Student: The target is a bacterial DUF4280 domain-containing protein, or possibly one domain of it: MGQSYVVNGATLKCMLGAAPSTLTVLPVNRVEINGKAKANIGDCKPMVNIKPFGTCAKMAPPVPCTPMVAGVWLKGKTNVTVGGLPALMSDSMAICSCGGGIIKIQKDGQ

The starting design is a 79-residue minibinder: SITLDITTKKGKKLRGAVDPDDPNAIAILDEDGNQYLVTAKKPEKALKKFVKSVKNIKSKKEFLKELKKNFKVVADPAD

This is the structural model for those sequences.
Amino acid sequence: MGQSYVVNGATLKCMLGAAPSTLTVLPVNRVEINGKAKANIGDCKPMVNIKPFGTCAKMAPPVPCTPMVAGVWLKGKTNVTVGGLPALMSDSMAICSCGGGIIKIQKDGQ
Amino acid sequence: SITLDITTKKGKKLRGAVDPDDPNAIAILDEDGNQYLVTAKKPEKALKKFVKSVKNIKSKKEFLKELKKNFKVVADPAD
Repeated sequence: MGQSYVVNGATLKCMLGAAPSTLTVLPVNRVEINGKAKANIGDCKPMVNIKPFGTCAKMAPPVPCTPMVAGVWLKGKTNVTVGGLPALMSDSMAICSCGGGIIKIQKDGQ
Repeated sequence: SITLDITTKKGKKLRGAVDPDDPNAIAILDEDGNQYLVTAKKPEKALKKFVKSVKNIKSKKEFLKELKKNFKVVADPAD
């Protein structure tokens, strides 16, 4: 299974989420792949970078998703930096501190 | 999909989740917001042993020692 770089518009999935969502990468680092901003492991701010996954199945009945990530994404590419942080890769992941589910990248956005 | 919440005797809350695409991989979140990705050949057994061992820990150093004892650490916030 190969790795790929993640860019603005990537598709995210949470194991407890009702629907996939999107990654928004703000163009502040001025690093792009084919006109789309290249992501780093810091692109994990709720509602800014990580949009809600609909509802969260942690509760019954499900509640609205709040995709909280403490710190940064795990499994960045440490030898490739974007804006001083490791590049976000297609196999990177984070655990949601609100619901406790793993957030993964379903599509890299490219 | 398997998630769990762990509370130590000192009241520290830990969260864990098994990677739905790799049943040998577990993500762990501590109360301070540090995330760890770990693996084990027998992840359920390793996790049960780890849960028992962290009930009485008193420091982050002891937490990390028990984590490395029970799992192979694949990623942490310093990486």

How does it sit on the target?

Tutor: Every structure and outcome here comes from computation, with nothing measured experimentally. The binder meets the target through its strands and adjoining loops. Its Ala17, Ala27, Leu29 and Leu37 cover a largely hydrophobic patch that includes target Met93, Ile95 and Ile102, while its Thr3 and Pro20 rest against target Met15.

Binder Gln35 hydrogen-bonds to the backbone of target Ala70, Val72 and Ile95, and binder Arg15 to that of Ser97 and Cys98. Salt bridges link binder Asp5 to target Lys58, which also lies near the like-charged Arg15, and binder Asp19 and Asp21 to target Lys104.

Student: What does Asp79Asn do, at the binder's C-terminus?

Tutor: Predicted affinity is higher, making this candidate the best design so far. The aspartate only grazes target Thr78, and the asparagine has no lasting partner. The edit removes a negative charge, but the contacts don't explain the gain.

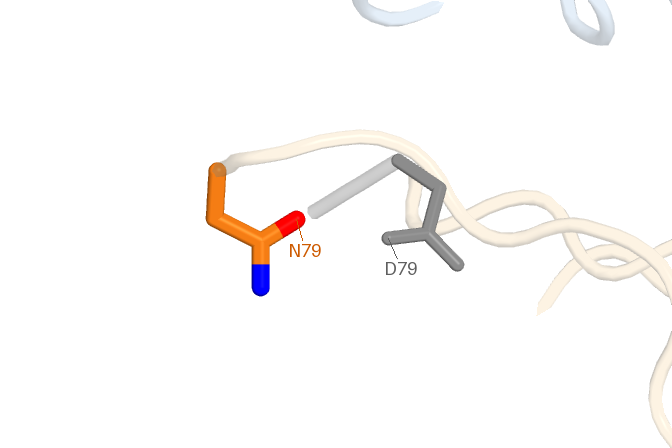
Asp79Asn with the old binder overlaid on the new pose, the old side chain gray and the new one orange; target residues, blue in the close-ups, are too distant to appear here. Each close-up shows one of several predicted models, with close polar atoms joined by dashes; the discussion ignores those that don't recur across predictions.

Student: With Asn79 kept, what about Thr3Pro in the first strand?

Tutor: The modelled interaction gets much weaker. Proline keeps threonine's contacts with target Met15 and Leu16 and adds Gly100, so lost contact is not the explanation. It lacks a backbone NH and may suit the strand poorly in this design. Thr3 stays.

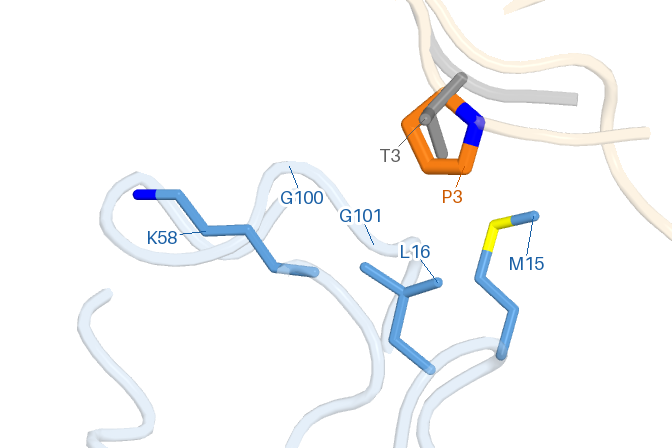
Thr3Pro with target Met15, Leu16, Lys58 and Gly100.

Student: And Thr3Pro together with Ala27Leu and Ala75Glu?

Tutor: The combination is predicted to be deleterious, though less so than Thr3Pro alone. In the third strand, Leu27 extends alanine's contacts with target Ile95 and Ile102 to Leu74, Met93 and Ala94. In the fifth, Glu75 replaces a glancing contact by leaning on target Leu74 and hydrogen-bonding to the Lys75 backbone. Binder Pro20 and Leu37, however, lose target Met15 and Met93 respectively. Either added edit might soften the loss, and none is kept.

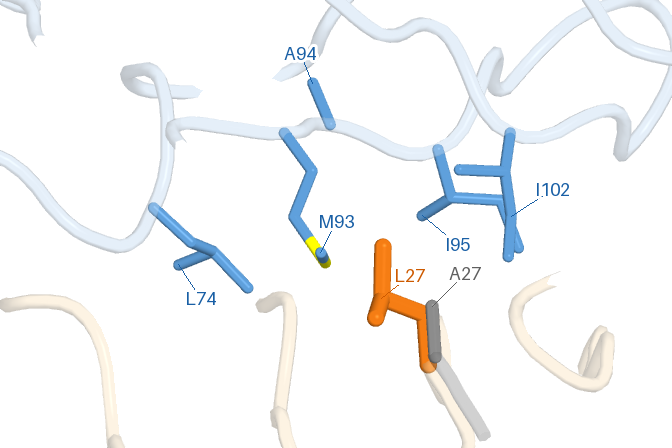
Ala27Leu with target Leu74, Met93, Ala94, Ile95 and Ile102.

Student: How does Asp19Ala fare, in the loop after the second strand?

Tutor: Predicted affinity is far lower, and the binder can no longer be placed reliably. Asp19 lies against target Lys104 and forms a salt bridge with it. Alanine cannot supply that charge pairing, which suggests it helps anchor the loop. The aspartate stays.

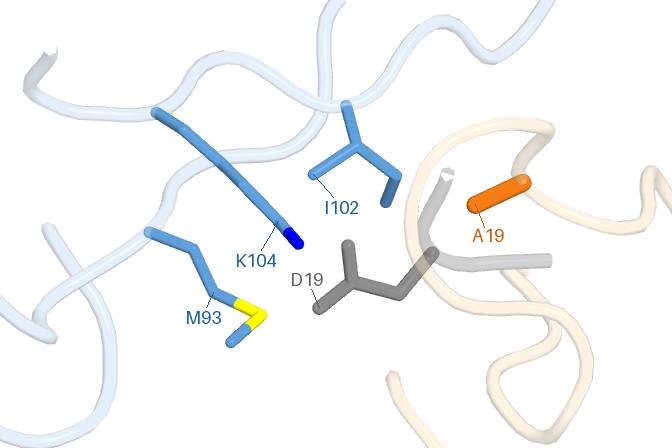
Asp19Ala with target Met93, Ile102 and Lys104.

Student: What happens with Thr3Glu, Arg15Asp and Leu37Asn together?

Tutor: They are predicted to be strongly deleterious and are dropped. With no trustworthy pose, only the old contacts can guide us. Thr3 touches target Met15 and Leu16, Arg15 hydrogen-bonds to the backbone from Ser97 to Gly99, and Leu37 meets Lys75 and Met93. Aspartate could relieve repulsion from target Lys58 but lacks arginine's reach and hydrogen-bond donors, while the other edits make nonpolar contact sites more polar. No single edit can be blamed.

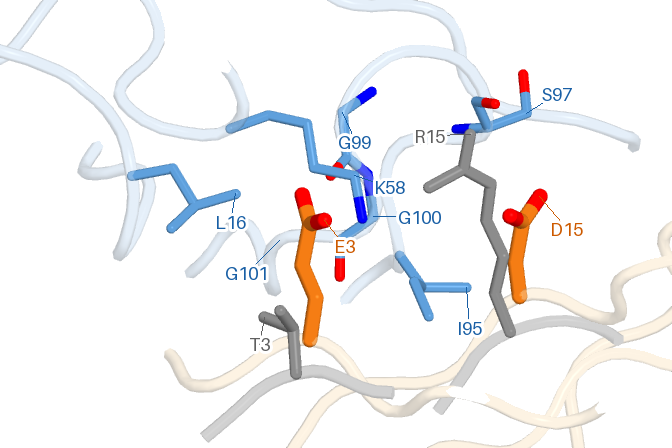
Arg15Asp and Thr3Glu, overlaid on the earlier design's pose, with target Leu16, Lys58, Ser97, Gly99 and Gly100.

Student: What about Leu29Ile in the third strand?

Tutor: The modelled interaction gets much weaker, so Leu29 stays. Both isomers touch target Ile95 and Ser97. Elsewhere, binder Ala75 gains target Leu74, while binder Arg15 and Asp19 lose their close fit against Gly100 and Lys104. Branching nearer the backbone may disturb how the sheet sits, although these small shifts hardly account for so large a loss.

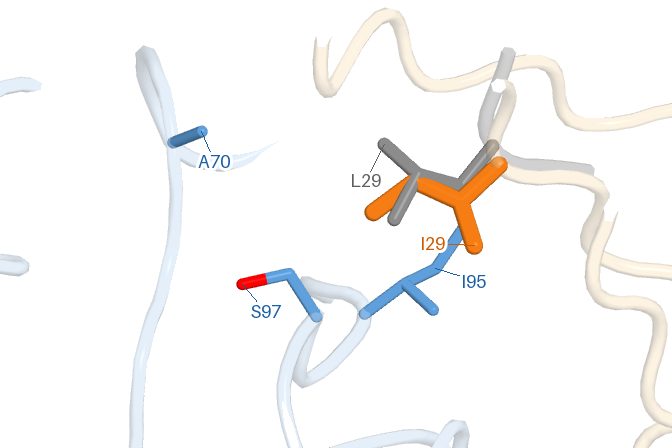
Leu29Ile with target Ala70, Ile95 and Ser97.

Student: Suppose a candidate combines Asp19Ser, Ala75Gly and Pro77Lys.

Tutor: Predicted affinity falls sharply, the pose becomes uncertain, and the edits are discarded. Beforehand, binder Ala75 only brushes target Leu74 and Lys75, and Pro77 has no stable partner. Serine, like alanine earlier, cannot form Asp19's salt bridge to target Lys104. That is a plausible cause, but a more flexible glycine or an added positive charge could contribute.

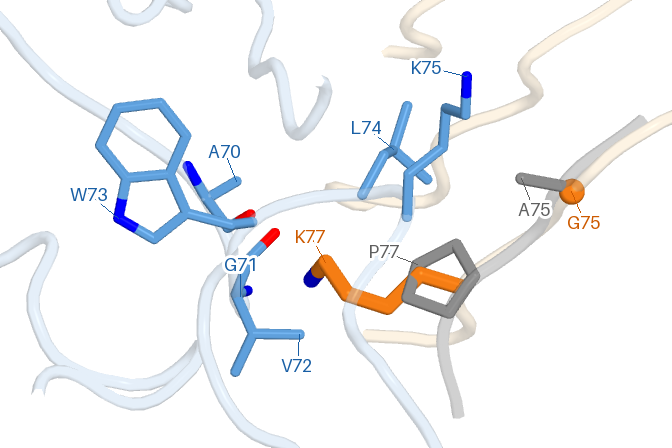
Pro77Lys and Ala75Gly, overlaid on the earlier design's pose, with target Val72, Trp73, Leu74 and Lys75.

Student: What does Ser1Leu do at the N-terminus?

Tutor: It is predicted to be deleterious, so Ser1 stays. Leucine settles against target Met15, which serine only skims, while binder Asp19 fits less closely against target Lys104. The contacts give no clear reason, but an extra hydrophobic contact is evidently no guarantee of a gain.

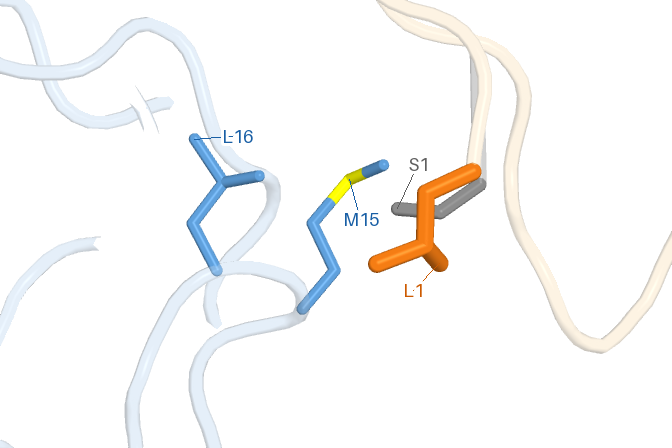
Ser1Leu with target Met15 and Leu16.

Student: How about Ile2Met, Gly16Ala and Ala27Leu together?

Tutor: The modelled interaction gets stronger, and this becomes the best design so far. Met2, like isoleucine, just grazes target Met15. Ala16, in the second strand, keeps glycine's faint contact with target Ile95 but not with Gly100. Leu27 adds target Met93 and Ala94 to Ile95 and Ile102. Filling that hydrophobic patch is an appealing explanation, though the leucine is not isolated here. Binder Asp19 again loosens against target Lys104, so that shift alone need not be costly.

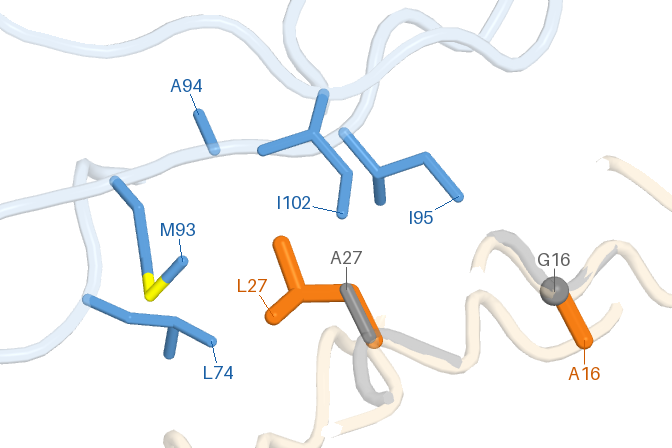
Ala27Leu and Gly16Ala with target Leu74, Met93, Ala94, Ile95 and Ile102.

Student: Carrying those edits forward, what does Pro77Thr do in the C-terminal loop?

Tutor: Predicted affinity is higher, so Thr77 joins the best design so far. Proline makes no persistent contact, whereas threonine lies against target Val72 and Leu74. Binder Leu27 now reaches Leu74 as well. A less constrained backbone may let the tail settle at the edge of the hydrophobic patch.

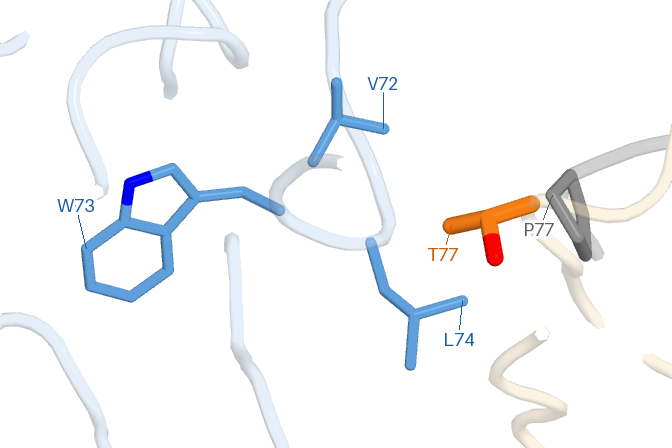
Pro77Thr with target Val72, Trp73 and Leu74.

Student: And Gln35Leu in the fourth strand?

Tutor: That is predicted to be strongly deleterious, and Gln35 stays. Leucine still touches target Leu74, Ala94 and Ile95, but cannot make glutamine's hydrogen bonds to the backbone of Ala70, Val72 and Ile95. Binder Leu27 also loses target Leu74 and Ile95, and binder Leu37 loses Lys75. Despite the greasy surroundings, the target's backbone seems to need a polar partner here.

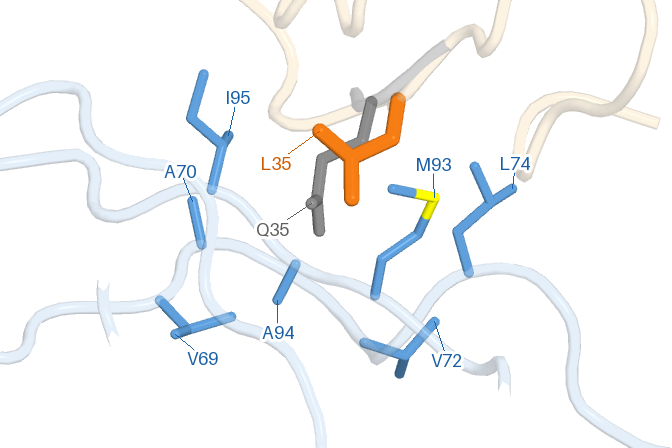
Gln35Leu with target Ala70, Val72, Leu74, Ala94 and Ile95.

Student: What if the edit is Thr77Ile?

Tutor: The modelled interaction gets weaker, so threonine is retained. Isoleucine touches the same target residues, Val72 and Leu74, while binder Gln35 loses contact with target Ala94. The extra bulk may nudge the interface, or a hydroxyl may better suit this edge.

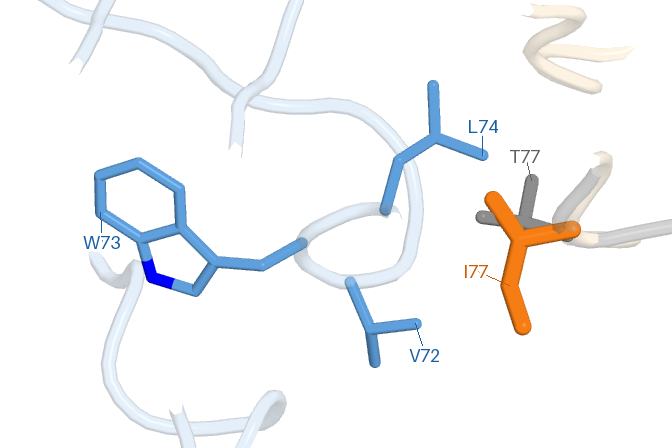
Thr77Ile with target Val72, Trp73 and Leu74.

Student: What about Val51Ala in the binder's helix?

Tutor: It is predicted to be neutral and is not carried forward. Neither side chain has a steady partner on the target, which fits the lack of change.

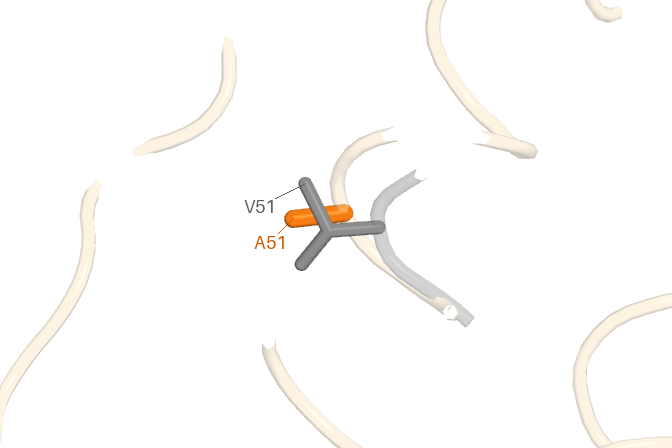
Val51Ala, with no target residue near enough to be drawn.

Student: How do Thr3Pro, Asn56Asp and Val73Ile fare together?

Tutor: Predicted affinity is about the same, so the best design so far stands. Position 56 in the helix and position 73 in the fifth strand make no regular target contact before or after. Pro3 keeps target Leu16 and trades Met15 for Gly100. Binder Met2 now meets target Leu16 and Lys58, and binder Arg15 hydrogen-bonds to the Cys96 backbone, perhaps compensating for the proline.

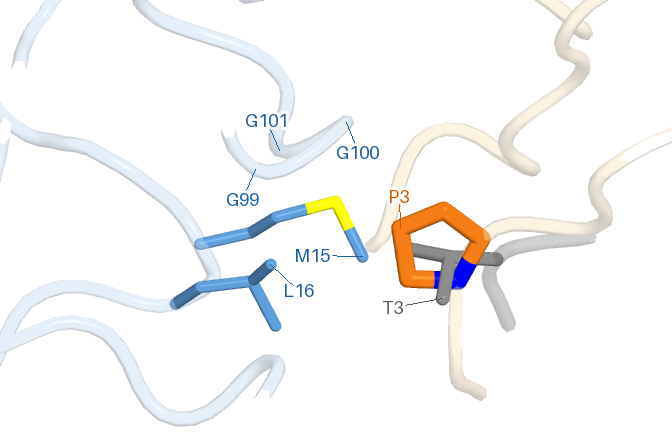
Thr3Pro with target Met15, Leu16, Gly99 and Gly100.

Student: What does Ala16Leu do?

Tutor: Predicted affinity is lower, and Ala16 stays. Leucine loses even alanine's light touch on target Ile95. Binder Thr3 shifts from target Met15 and Leu16 to Gly100, hydrogen-bonding to its backbone, while binder Ser1 picks up Met15. This suggests the larger side chain rearranges the neighbouring strand without offering a contact of its own.

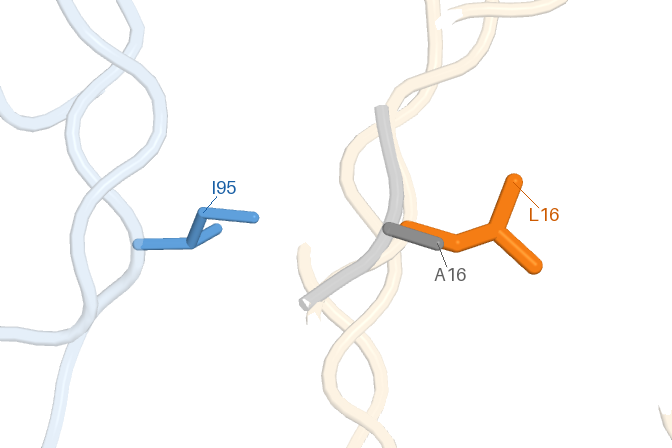
Ala16Leu with target Ile95.

Student: And Thr3Pro alone, on the present best design so far?

Tutor: The modelled interaction is essentially unchanged, so Thr3 remains. Proline again exchanges target Met15 for Gly100, binder Met2 again reaches target Leu16 and Lys58, and binder Arg15 gains target Ile95. The same edit carried a large predicted penalty earlier, so its effect depends on the surrounding sequence. Met2 may cushion it, but other positions have changed too.

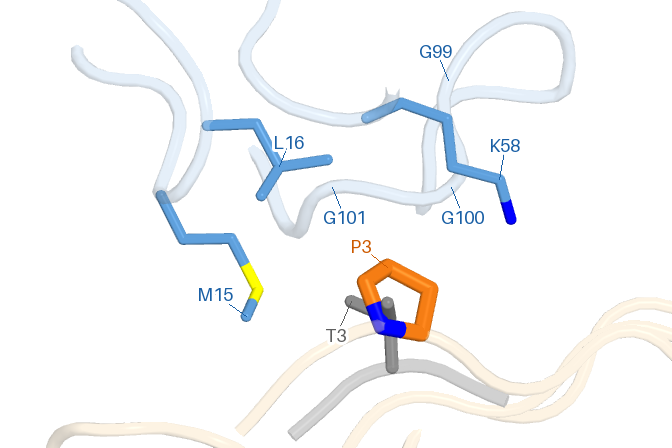
Thr3Pro with target Met15, Leu16, Lys58 and Gly100.

Student: What about Ala16Lys?

Tutor: It is predicted to be strongly deleterious, leaves no dependable pose, and is not kept. Alanine only just reaches target Ile95. Taken with the leucine result, this suggests little room for bulk, and a charge near that hydrophobic residue may add to the cost.

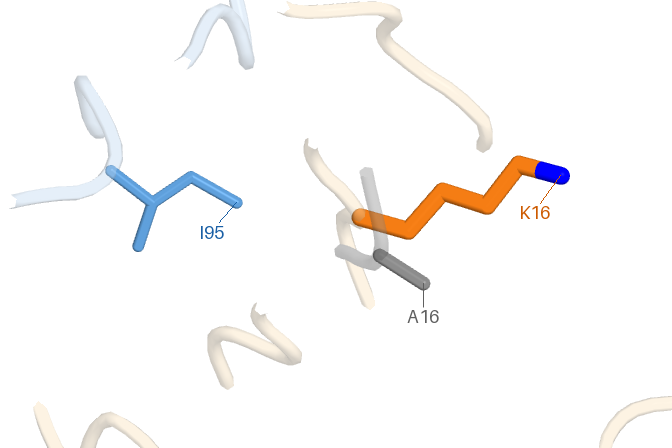
Ala16Lys, overlaid on the earlier design's pose, with target Ile95.

Student: Which design comes out best overall?

Tutor: The one carrying Ile2Met, Gly16Ala, Ala27Leu, Pro77Thr and Asp79Asn. Its predicted affinity is far higher than the starting design's, and its interface is modelled with confidence.

Its sequence is: SMTLDITTKKGKKLRAAVDPDDPNAILILDEDGNQYLVTAKKPEKALKKFVKSVKNIKSKKEFLKELKKNFKVVADTAN

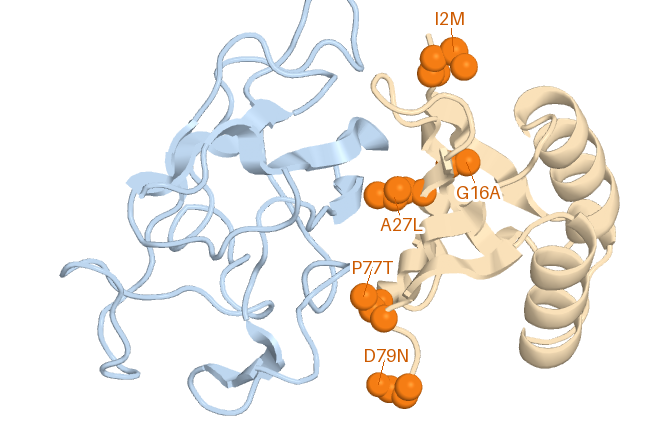
The final complex, with the target pale blue, the binder pale orange and the side chains that differ from the start as orange spheres.

Student: So what does this target want from a binder?

Tutor: The predictions favor hydrophobic cover secured by specific polar contacts. Binder Leu27, Leu29 and Leu37, with Ala17, cover the patch around target Leu74, Met93, Ile95 and Ile102, although Leu27's own contribution is never isolated. Threonine at binder position 77 suits the edge by target Val72 and Leu74 better than proline or isoleucine does.

They also favor glutamine at binder position 35 to hydrogen-bond to the target's backbone, an acidic residue at 19 to pair with target Lys104, and asparagine over aspartate at 79. Binder Asp5, Arg15 and Asp21 keep their polar contacts, but none is tested alone.

They disfavor bulk at binder position 16, isoleucine at 29, leucine at 1, and trading Gln35's hydrogen bonds for a hydrophobic side chain. Proline at position 3 is at best neutral, so threonine is the safer choice beside target Met15 and Leu16.